Mutating an antibody Fv against an arthropod collagen-like protein

The target was a collagen alpha-1(XI) chain-like protein from an arthropod, possibly a single domain of it, with this sequence: MPYDAVYVYCNMSSGGETCVFPDIHSSQMPNIPWRKEGDKTDWYSNLRGGFKITYETVGPVQMNFLRLLSQNGYQNFTYTCINSAAWFNAKSNSYDMAVKFMGENSIQFSSEQGSPKVDVLVDGCKTRKSKSETVFEIRTNKLDSLPLTDFYPIDYGLPHQAFGFEVGPVCFK

Its binding site combined strands and loops, with hydrophobic patches among charged side chains. The Fv began as: VH: EVKLLESGPGLVAPSESLSITCTISGFPAEYFRFSWIRQPPGKGLEWLGVILASGLTNFNSLFKSRLSITRDNSKSQVFLEMDSLQTDDTAMYYCAKDIIGLGMEYWGQGTSVTVSS VL: EIVMTQSPKFMSTSIGDRVNITCKATQNINNYVTWYQQKPGQSPQALIFLANLRDTGVPARFTGSGSGTDFTLTINNVKSEDLADYFCLQTNQYPLTFGSGTKLEIK

A model of the two together, with the target as the first chain:
Amino acid sequence: MPYDAVYVYCNMSSGGETCVFPDIHSSQMPNIPWRKEGDKTDWYSNLRGGFKITYETVGPVQMNFLRLLSQNGYQNFTYTCINSAAWFNAKSNSYDMAVKFMGENSIQFSSEQGSPKVDVLVDGCKTRKSKSETVFEIRTNKLDSLPLTDFYPIDYGLPHQAFGFEVGPVCFK
Amino acid sequence: EVKLLESGPGLVAPSESLSITCTISGFPAEYFRFSWIRQPPGKGLEWLGVILASGLTNFNSLFKSRLSITRDNSKSQVFLEMDSLQTDDTAMYYCAKDIIGLGMEYWGQGTSVTVSS
Amino acid sequence: EIVMTQSPKFMSTSIGDRVNITCKATQNINNYVTWYQQKPGQSPQALIFLANLRDTGVPARFTGSGSGTDFTLTINNVKSEDLADYFCLQTNQYPLTFGSGTKLEIK
Repeated sequence: MPYDAVYVYCNMSSGGETCVFPDIHSSQMPNIPWRKEGDKTDWYSNLRGGFKITYETVGPVQMNFLRLLSQNGYQNFTYTCINSAAWFNAKSNSYDMAVKFMGENSIQFSSEQGSPKVDVLVDGCKTRKSKSETVFEIRTNKLDSLPLTDFYPIDYGLPHQAFGFEVGPVCFK
Repeated sequence: EVKLLESGPGLVAPSESLSITCTISGFPAEYFRFSWIRQPPGKGLEWLGVILASGLTNFNSLFKSRLSITRDNSKSQVFLEMDSLQTDDTAMYYCAKDIIGLGMEYWGQGTSVTVSS
Repeated sequence: EIVMTQSPKFMSTSIGDRVNITCKATQNINNYVTWYQQKPGQSPQALIFLANLRDTGVPARFTGSGSGTDFTLTINNVKSEDLADYFCLQTNQYPLTFGSGTKLEIK
């Protein structure tokens, strides 16, 4: 792997995982009071100032190599919120404002029945009050569904609301 | 109940190294980023650096050459290491939970470090 | 790196007064400012984030304003418990940088 040492590492404390970071320019965004175009929600990459999460410093060949050597994969995604829900909406007692994710091969992850599973490790955003964080984990043996490339926020658009995010490395084992 | 607790040596001789442990409880620390901040006696706050959930770090350039920040997620601990201490490194040292774009959310109580012979 | 110039360094005021503390950034940081209060012998606590959004439990007499490079923390109807040091922090980019602080004393 001629120039990949910076972008791939082994996590020996977790039993020999190999992890790939997203490209630095697409890996995070601070809280912004995002606006809806035409009062409609959209994929983050389609928002004004939004972008796809990319992994080009490793590239698709090296990514496929890691998948072929592995049985399982996971990736964490942290959603930061101000006055907005990320998953459970405690006010409505429902998932009406749950974020969706886009992985590779157009595979989506959502709260809907029949969707590939989304684990919610911490759901601080459920009260829709003040600043907090919700931590998601996608864990799967369908390795061609990883890594995550986009997400679909729901609960935004009011002046007192904001969201941001941090994309964790995709890890294969 | 969210809690961050710093534990350090108290007294350090000049030119020696400093090691401080931040122990986190009340939430699963492995998913979050943590900053280190210091405050010299009677003076303002200085941000030292951050460690991300992934283990990646970013340091204040004034301290970068002599700082190391690491974490042990199995113990819910974050560590600050600083080399070549001088008397002007005497300060209260804090760890804090960091949220991107918002700064430090929860602060530890701090640990006092005095650099003198 | 972004420098935050905070003023005044020191302010003595009376209960019931209105106090303004300012921070100026060396470049546009949009609304990425957090204000902290540090009471004697305590760790800092956040008051205002994103320039004007109060943290949970912060009294309404604390307000933040400004955008771009000029930011203000206003304390209306000052109370004795407001005796503290106050700091701004820019959160636009690393390295994070604090203002030099303002010591507020109550007459």

All structures and binding changes were computed rather than measured, and reflect how a structure prediction model judged each variant's interface. Numbering runs sequentially along each chain, not by an antibody scheme.

In the starting model, VH P28, Y31 and F32 covered a patch around target L121, V122 and V135. VH R33, VH K97 and VL D55 formed salt bridges with target E166, E133 and K131, respectively, while VH I100 and VL Y32 met target P30.

The first design carried VH Y31->Q/VH I100->F/VL F49->Y, and its predicted effect was to weaken binding greatly. VH Y31 had rested against target L121 and V135, VH I100 against target Q28 and P30, and the framework residue VL F49 against target I82 and K131. The model could not place the variant reliably, so its new contacts were unknown. Polar glutamine may have covered the hydrophobic patch poorly, but no single mutation could be blamed.

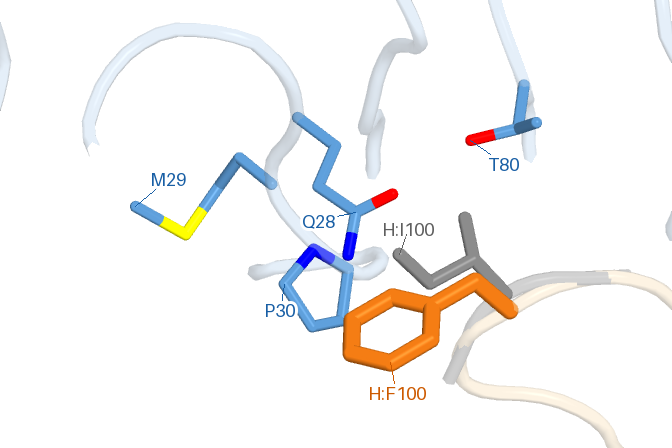
VH I100->F is overlaid on the earlier pose near target Q28, M29, P30 and T80, with the old side chain gray, the new one orange and target residues blue. Here and below, any dashes link polar atoms that lie close in one sampled model; the text goes by what most predictions agree on, which may be fewer bonds.

When VH F32->N/VH I100->L/VH L102->Q went into the starting binder, predicted affinity fell sharply. VH F32 had contacted target V122, E133 and V135, and VH L102 had touched target I82 and K131. No dependable pose emerged. Making two hydrophobic side chains polar plausibly cost packing, although the reshaping of VH 100 could also have contributed.

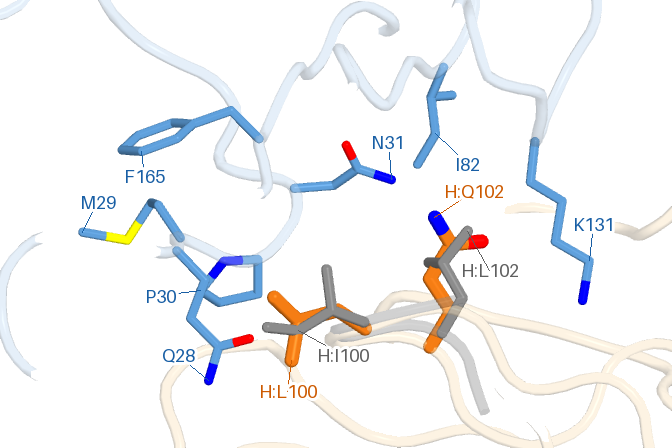
VH I100->L and VH L102->Q are shown with target residues including Q28, P30, I82 and K131.

VH R33->K/VH E105->Y was predicted to destabilize the complex severely. VH R33 had supplied both the salt bridge to target E166 and a hydrogen bond to target Q28. VH E105 had lain against target K131, close to the like charge of target E133. The new arrangement was uncertain. Lysine keeps arginine's charge but offers fewer hydrogen bonds, and tyrosine replaced an acid beside a lysine, so either change might have outweighed any relief from repulsion.

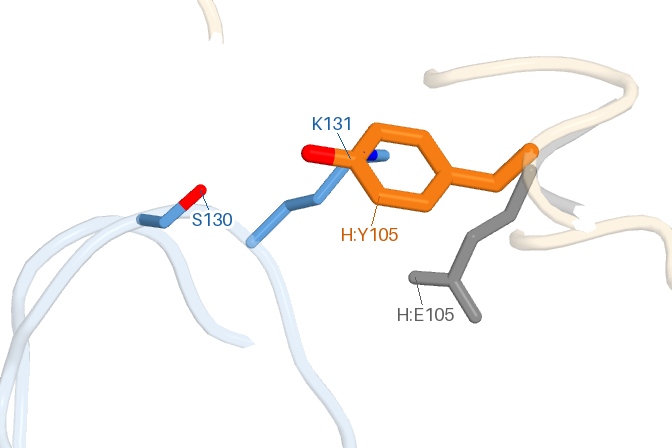
VH E105->Y is overlaid on the earlier pose beside target S130 and K131.

What VH I100->Y did to predicted binding was strengthen it. In CDR-H3, isoleucine had touched target Q28 and P30; tyrosine kept both contacts and also reached target M29. Its broad ring probably covered this loop more fully than a compact, branched side chain could. Because the mutation came alone, the gain could be assigned to it, and this became the best design so far.

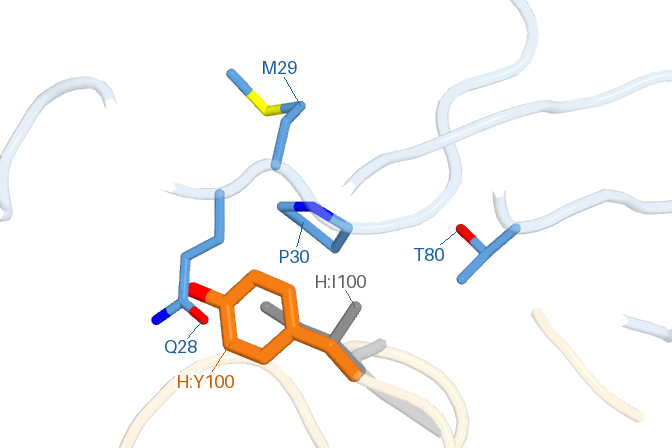
VH I100->Y is shown with target Q28, M29, P30 and T80.

With VH Y100->G/VH G101->A put into that design, predicted affinity dropped steeply. The ring that had spanned target Q28 to P30 was gone, and the model found no convincing placement. VH G101 had only grazed target P30, but glycine permits backbone shapes that alanine disfavors. Lost packing, an altered CDR-H3 shape or both could explain the drop.

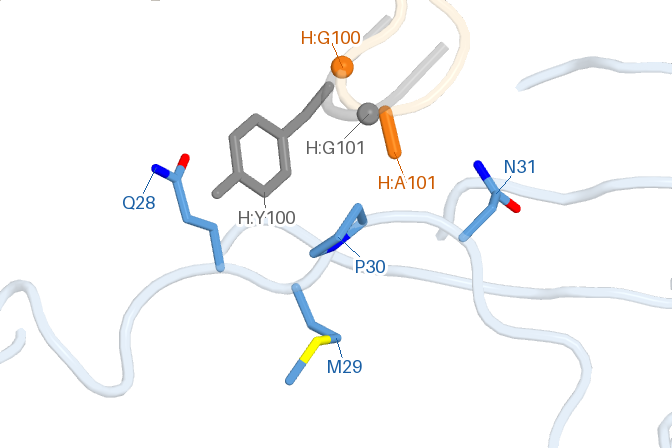
VH Y100->G and VH G101->A are overlaid on the earlier pose near target Q28, M29, P30 and N31.

The computed outcome of VH F32->Y was a much less stable complex. This CDR-H1 phenylalanine had sat against target V122, E133 and V135, whereas the variant had no trustworthy pose. Tyrosine adds only a hydroxyl, which suggests that the spot lacked either room or a hydrogen-bonding partner for it.

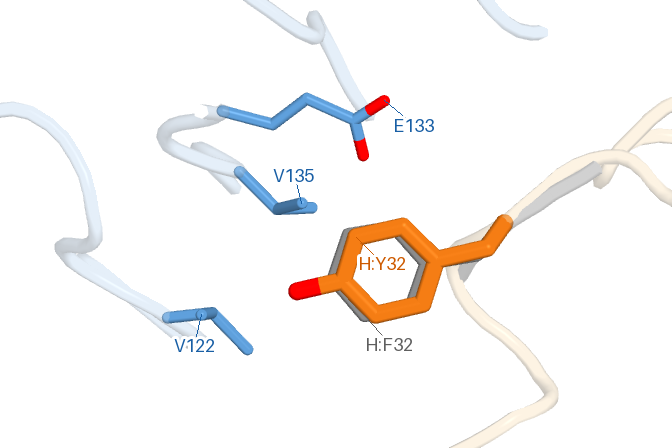
VH F32->Y is shown with target V122, E133 and V135.

What VH F32->L did in the model was weaken binding greatly. Leucine preserved the hydrophobic character facing the target's valines, yet its contacts could not be established. Taken with the tyrosine result, this implied that the position depended on the size and flat shape of phenylalanine as well as its nonpolar surface.

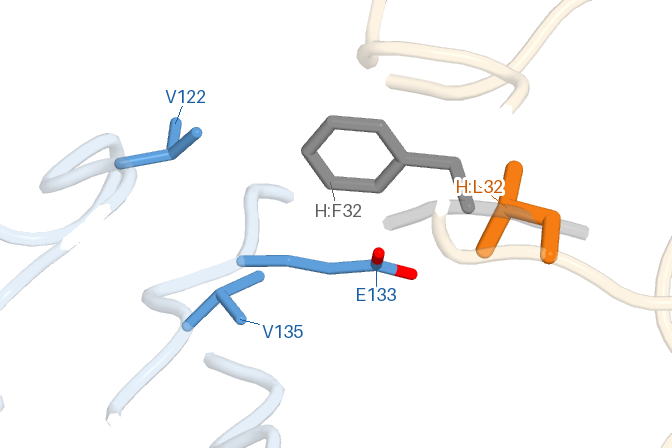
VH F32->L is shown with target V122, E133 and V135.

When VL T91->V/VL N92->S entered the binder, predicted affinity rose. Neither CDR-L3 position touched the target consistently, before or after. The pose shifted, however, and target Q28 gained a hydrogen bond from VH Y100 while losing one from VH R33. The benefit was presumably indirect, and could not be divided between the mutations. Both joined VH Y100 in the best design so far.

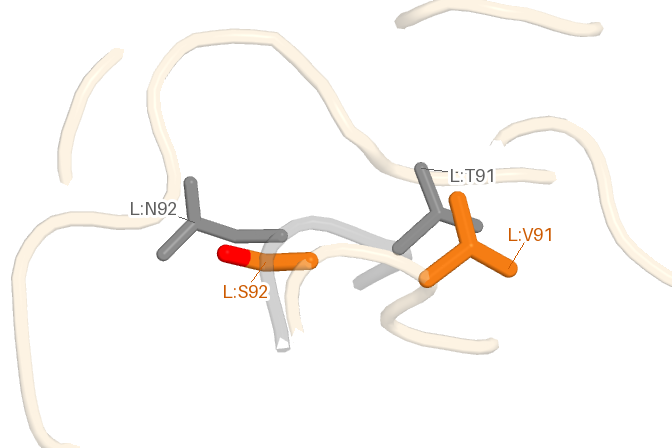
VL T91->V and VL N92->S are shown, with no target residue near enough to draw.

The modelled outcome of VH K97->R/VL Y32->P/VL P95->T was a strongly destabilized complex. VH K97 had paired with target E133 and VL Y32 had leaned on target P30, while VL P95 had made no lasting contact. With the new pose unresolved, several explanations stayed open: arginine might have fitted the salt bridge poorly, an aromatic contact was removed, and adding or removing proline could have reshaped the VL loops.

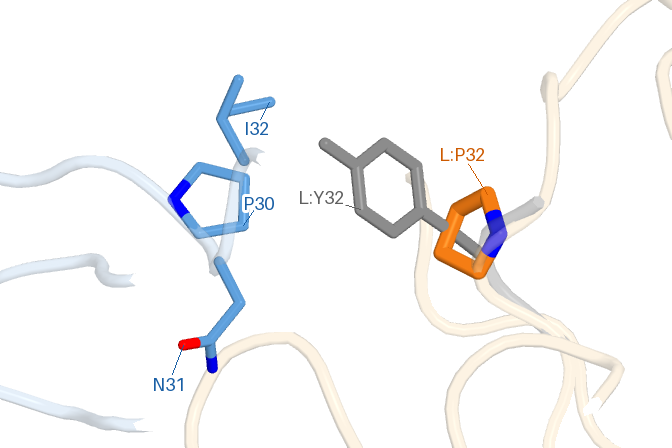
VL Y32->P is overlaid on the earlier pose near target P30, N31 and I32.

The predicted effect of VL Y32->F/VL S92->N/VL L96->Y was to strengthen binding. Phenylalanine at VL 32 met target P30 as tyrosine had, suggesting that the ring sufficed without its hydroxyl. VL 92, now restored to asparagine, and VL 96 made no steady contact in either form, and the hydrogen bond from VH Y100 to target Q28 disappeared. The contacts did not explain the gain. This became the best design so far, retaining VH Y100 and VL V91.

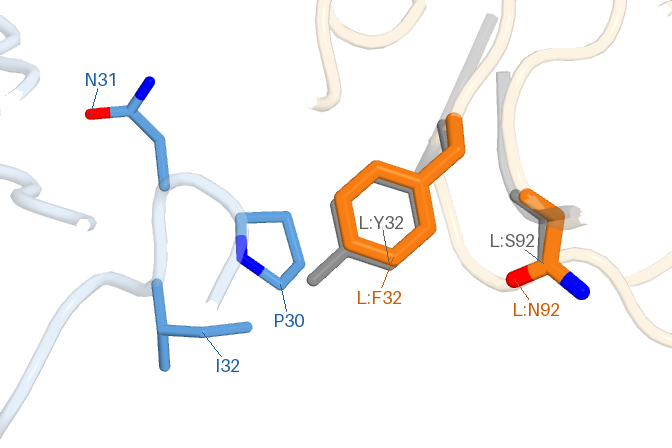
VL Y32->F and VL S92->N are shown with target P30, N31 and I32.

When VL D55->S was introduced, predicted affinity fell a long way. This CDR-L2 aspartate had formed a salt bridge with target K131, which neutral serine cannot do, and the variant could not be positioned with confidence. The isolated mutation pointed to that charge pair as an important anchor.

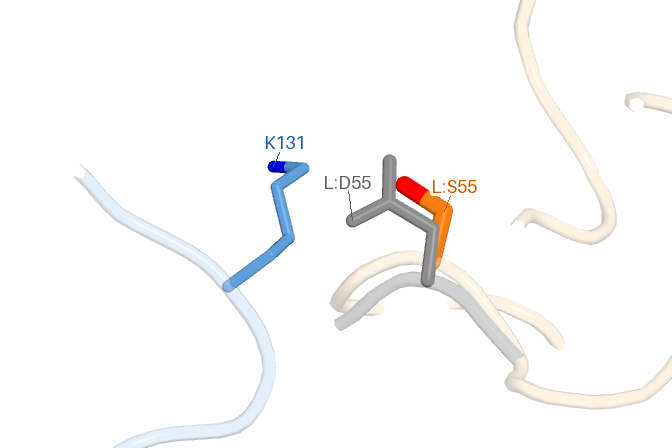
VL D55->S is overlaid on the earlier pose beside target K131.

VH P28->I/VH I99->L/VL F32->W was computed to destabilize the complex greatly. The replaced residues had touched target V122, E133 and P30, respectively, and no reliable picture of their successors emerged. All the replacements were hydrophobic, so the trouble may have been shape: a lost proline constraint, different branching or an oversized ring.

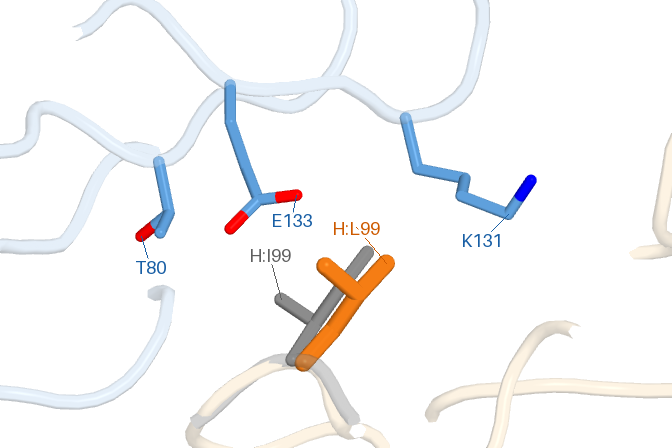
VH I99->L is overlaid on the earlier pose near target T80, K131 and E133.

What VH F32->Y/VH R33->Y/VL D55->G did to expected binding was weaken it drastically. The design removed the charges that had paired with target E166 and K131, and repeated a VH 32 mutation that had fared badly alone. Its pose was undetermined, and any of these changes might have accounted for the loss.

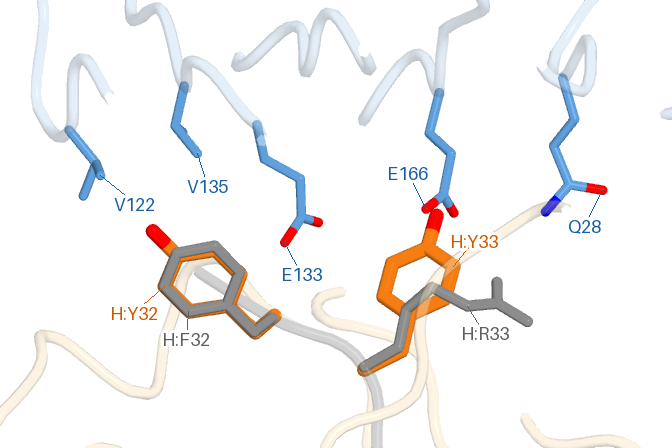
VH F32->Y and VH R33->Y are overlaid on the earlier pose with target Q28, V122, E133, V135 and E166.

With VL L53->K in the binder, predicted affinity fell sharply. The CDR-L2 leucine had rested on target I82, and the lysine variant gave no credible pose. A charged side chain was probably a poor partner for that nonpolar surface.

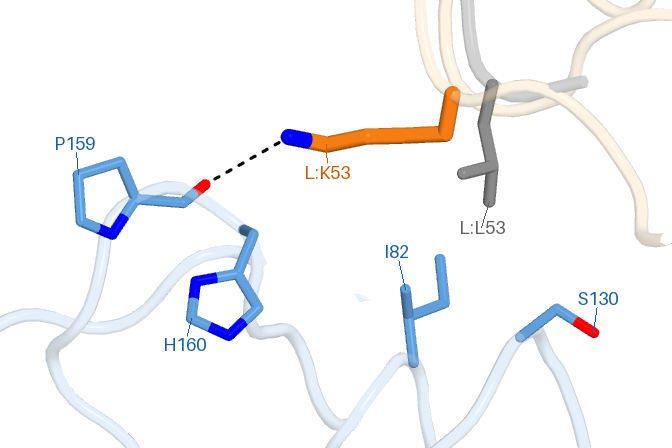
VL L53->K is shown with target I82, S130, P159 and H160.

The best design overall carried VH I100->Y/VL Y32->F/VL T91->V/VL L96->Y. It had a confidently modelled interface and was predicted to bind far better than the starting Fv. Its sequence was: VH: EVKLLESGPGLVAPSESLSITCTISGFPAEYFRFSWIRQPPGKGLEWLGVILASGLTNFNSLFKSRLSITRDNSKSQVFLEMDSLQTDDTAMYYCAKDIYGLGMEYWGQGTSVTVSS VL: EIVMTQSPKFMSTSIGDRVNITCKATQNINNFVTWYQQKPGQSPQALIFLANLRDTGVPARFTGSGSGTDFTLTINNVKSEDLADYFCLQVNQYPYTFGSGTKLEIK

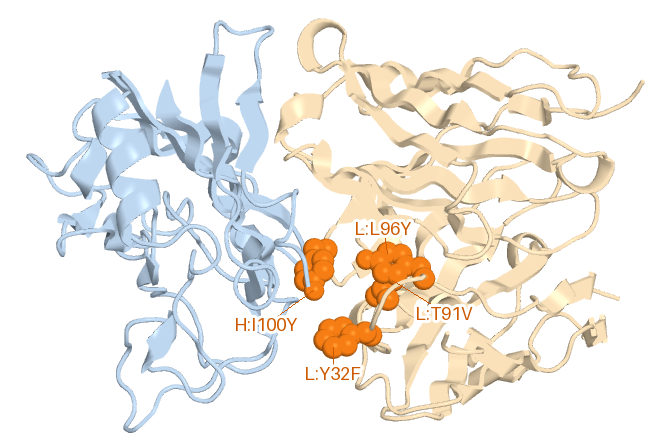
The whole final complex is shown with the target pale blue, the binder pale orange and side chains that differ from the start as orange spheres.

Against this target, the predictions favored aromatic cover for the loop around target P30, with tyrosine at VH 100 and phenylalanine at VL 32, although only the former was tested alone. They favored keeping phenylalanine at VH 32 against target V122 and V135, and leucine at VL 53 against target I82. The preferred design also retained VL D55, VH K97 and VH R33 opposite target K131, E133 and E166, with the clearest evidence for the aspartate. VL V91 and Y96 arrived in improved designs, but their separate contributions remained unknown.

The predictions argued against removing the charge at VL 55, adding one at VL 53, or replacing VH F32 even with a close relative. Combinations that made hydrophobic contacts polar, or altered loop glycines and prolines, were also disfavored.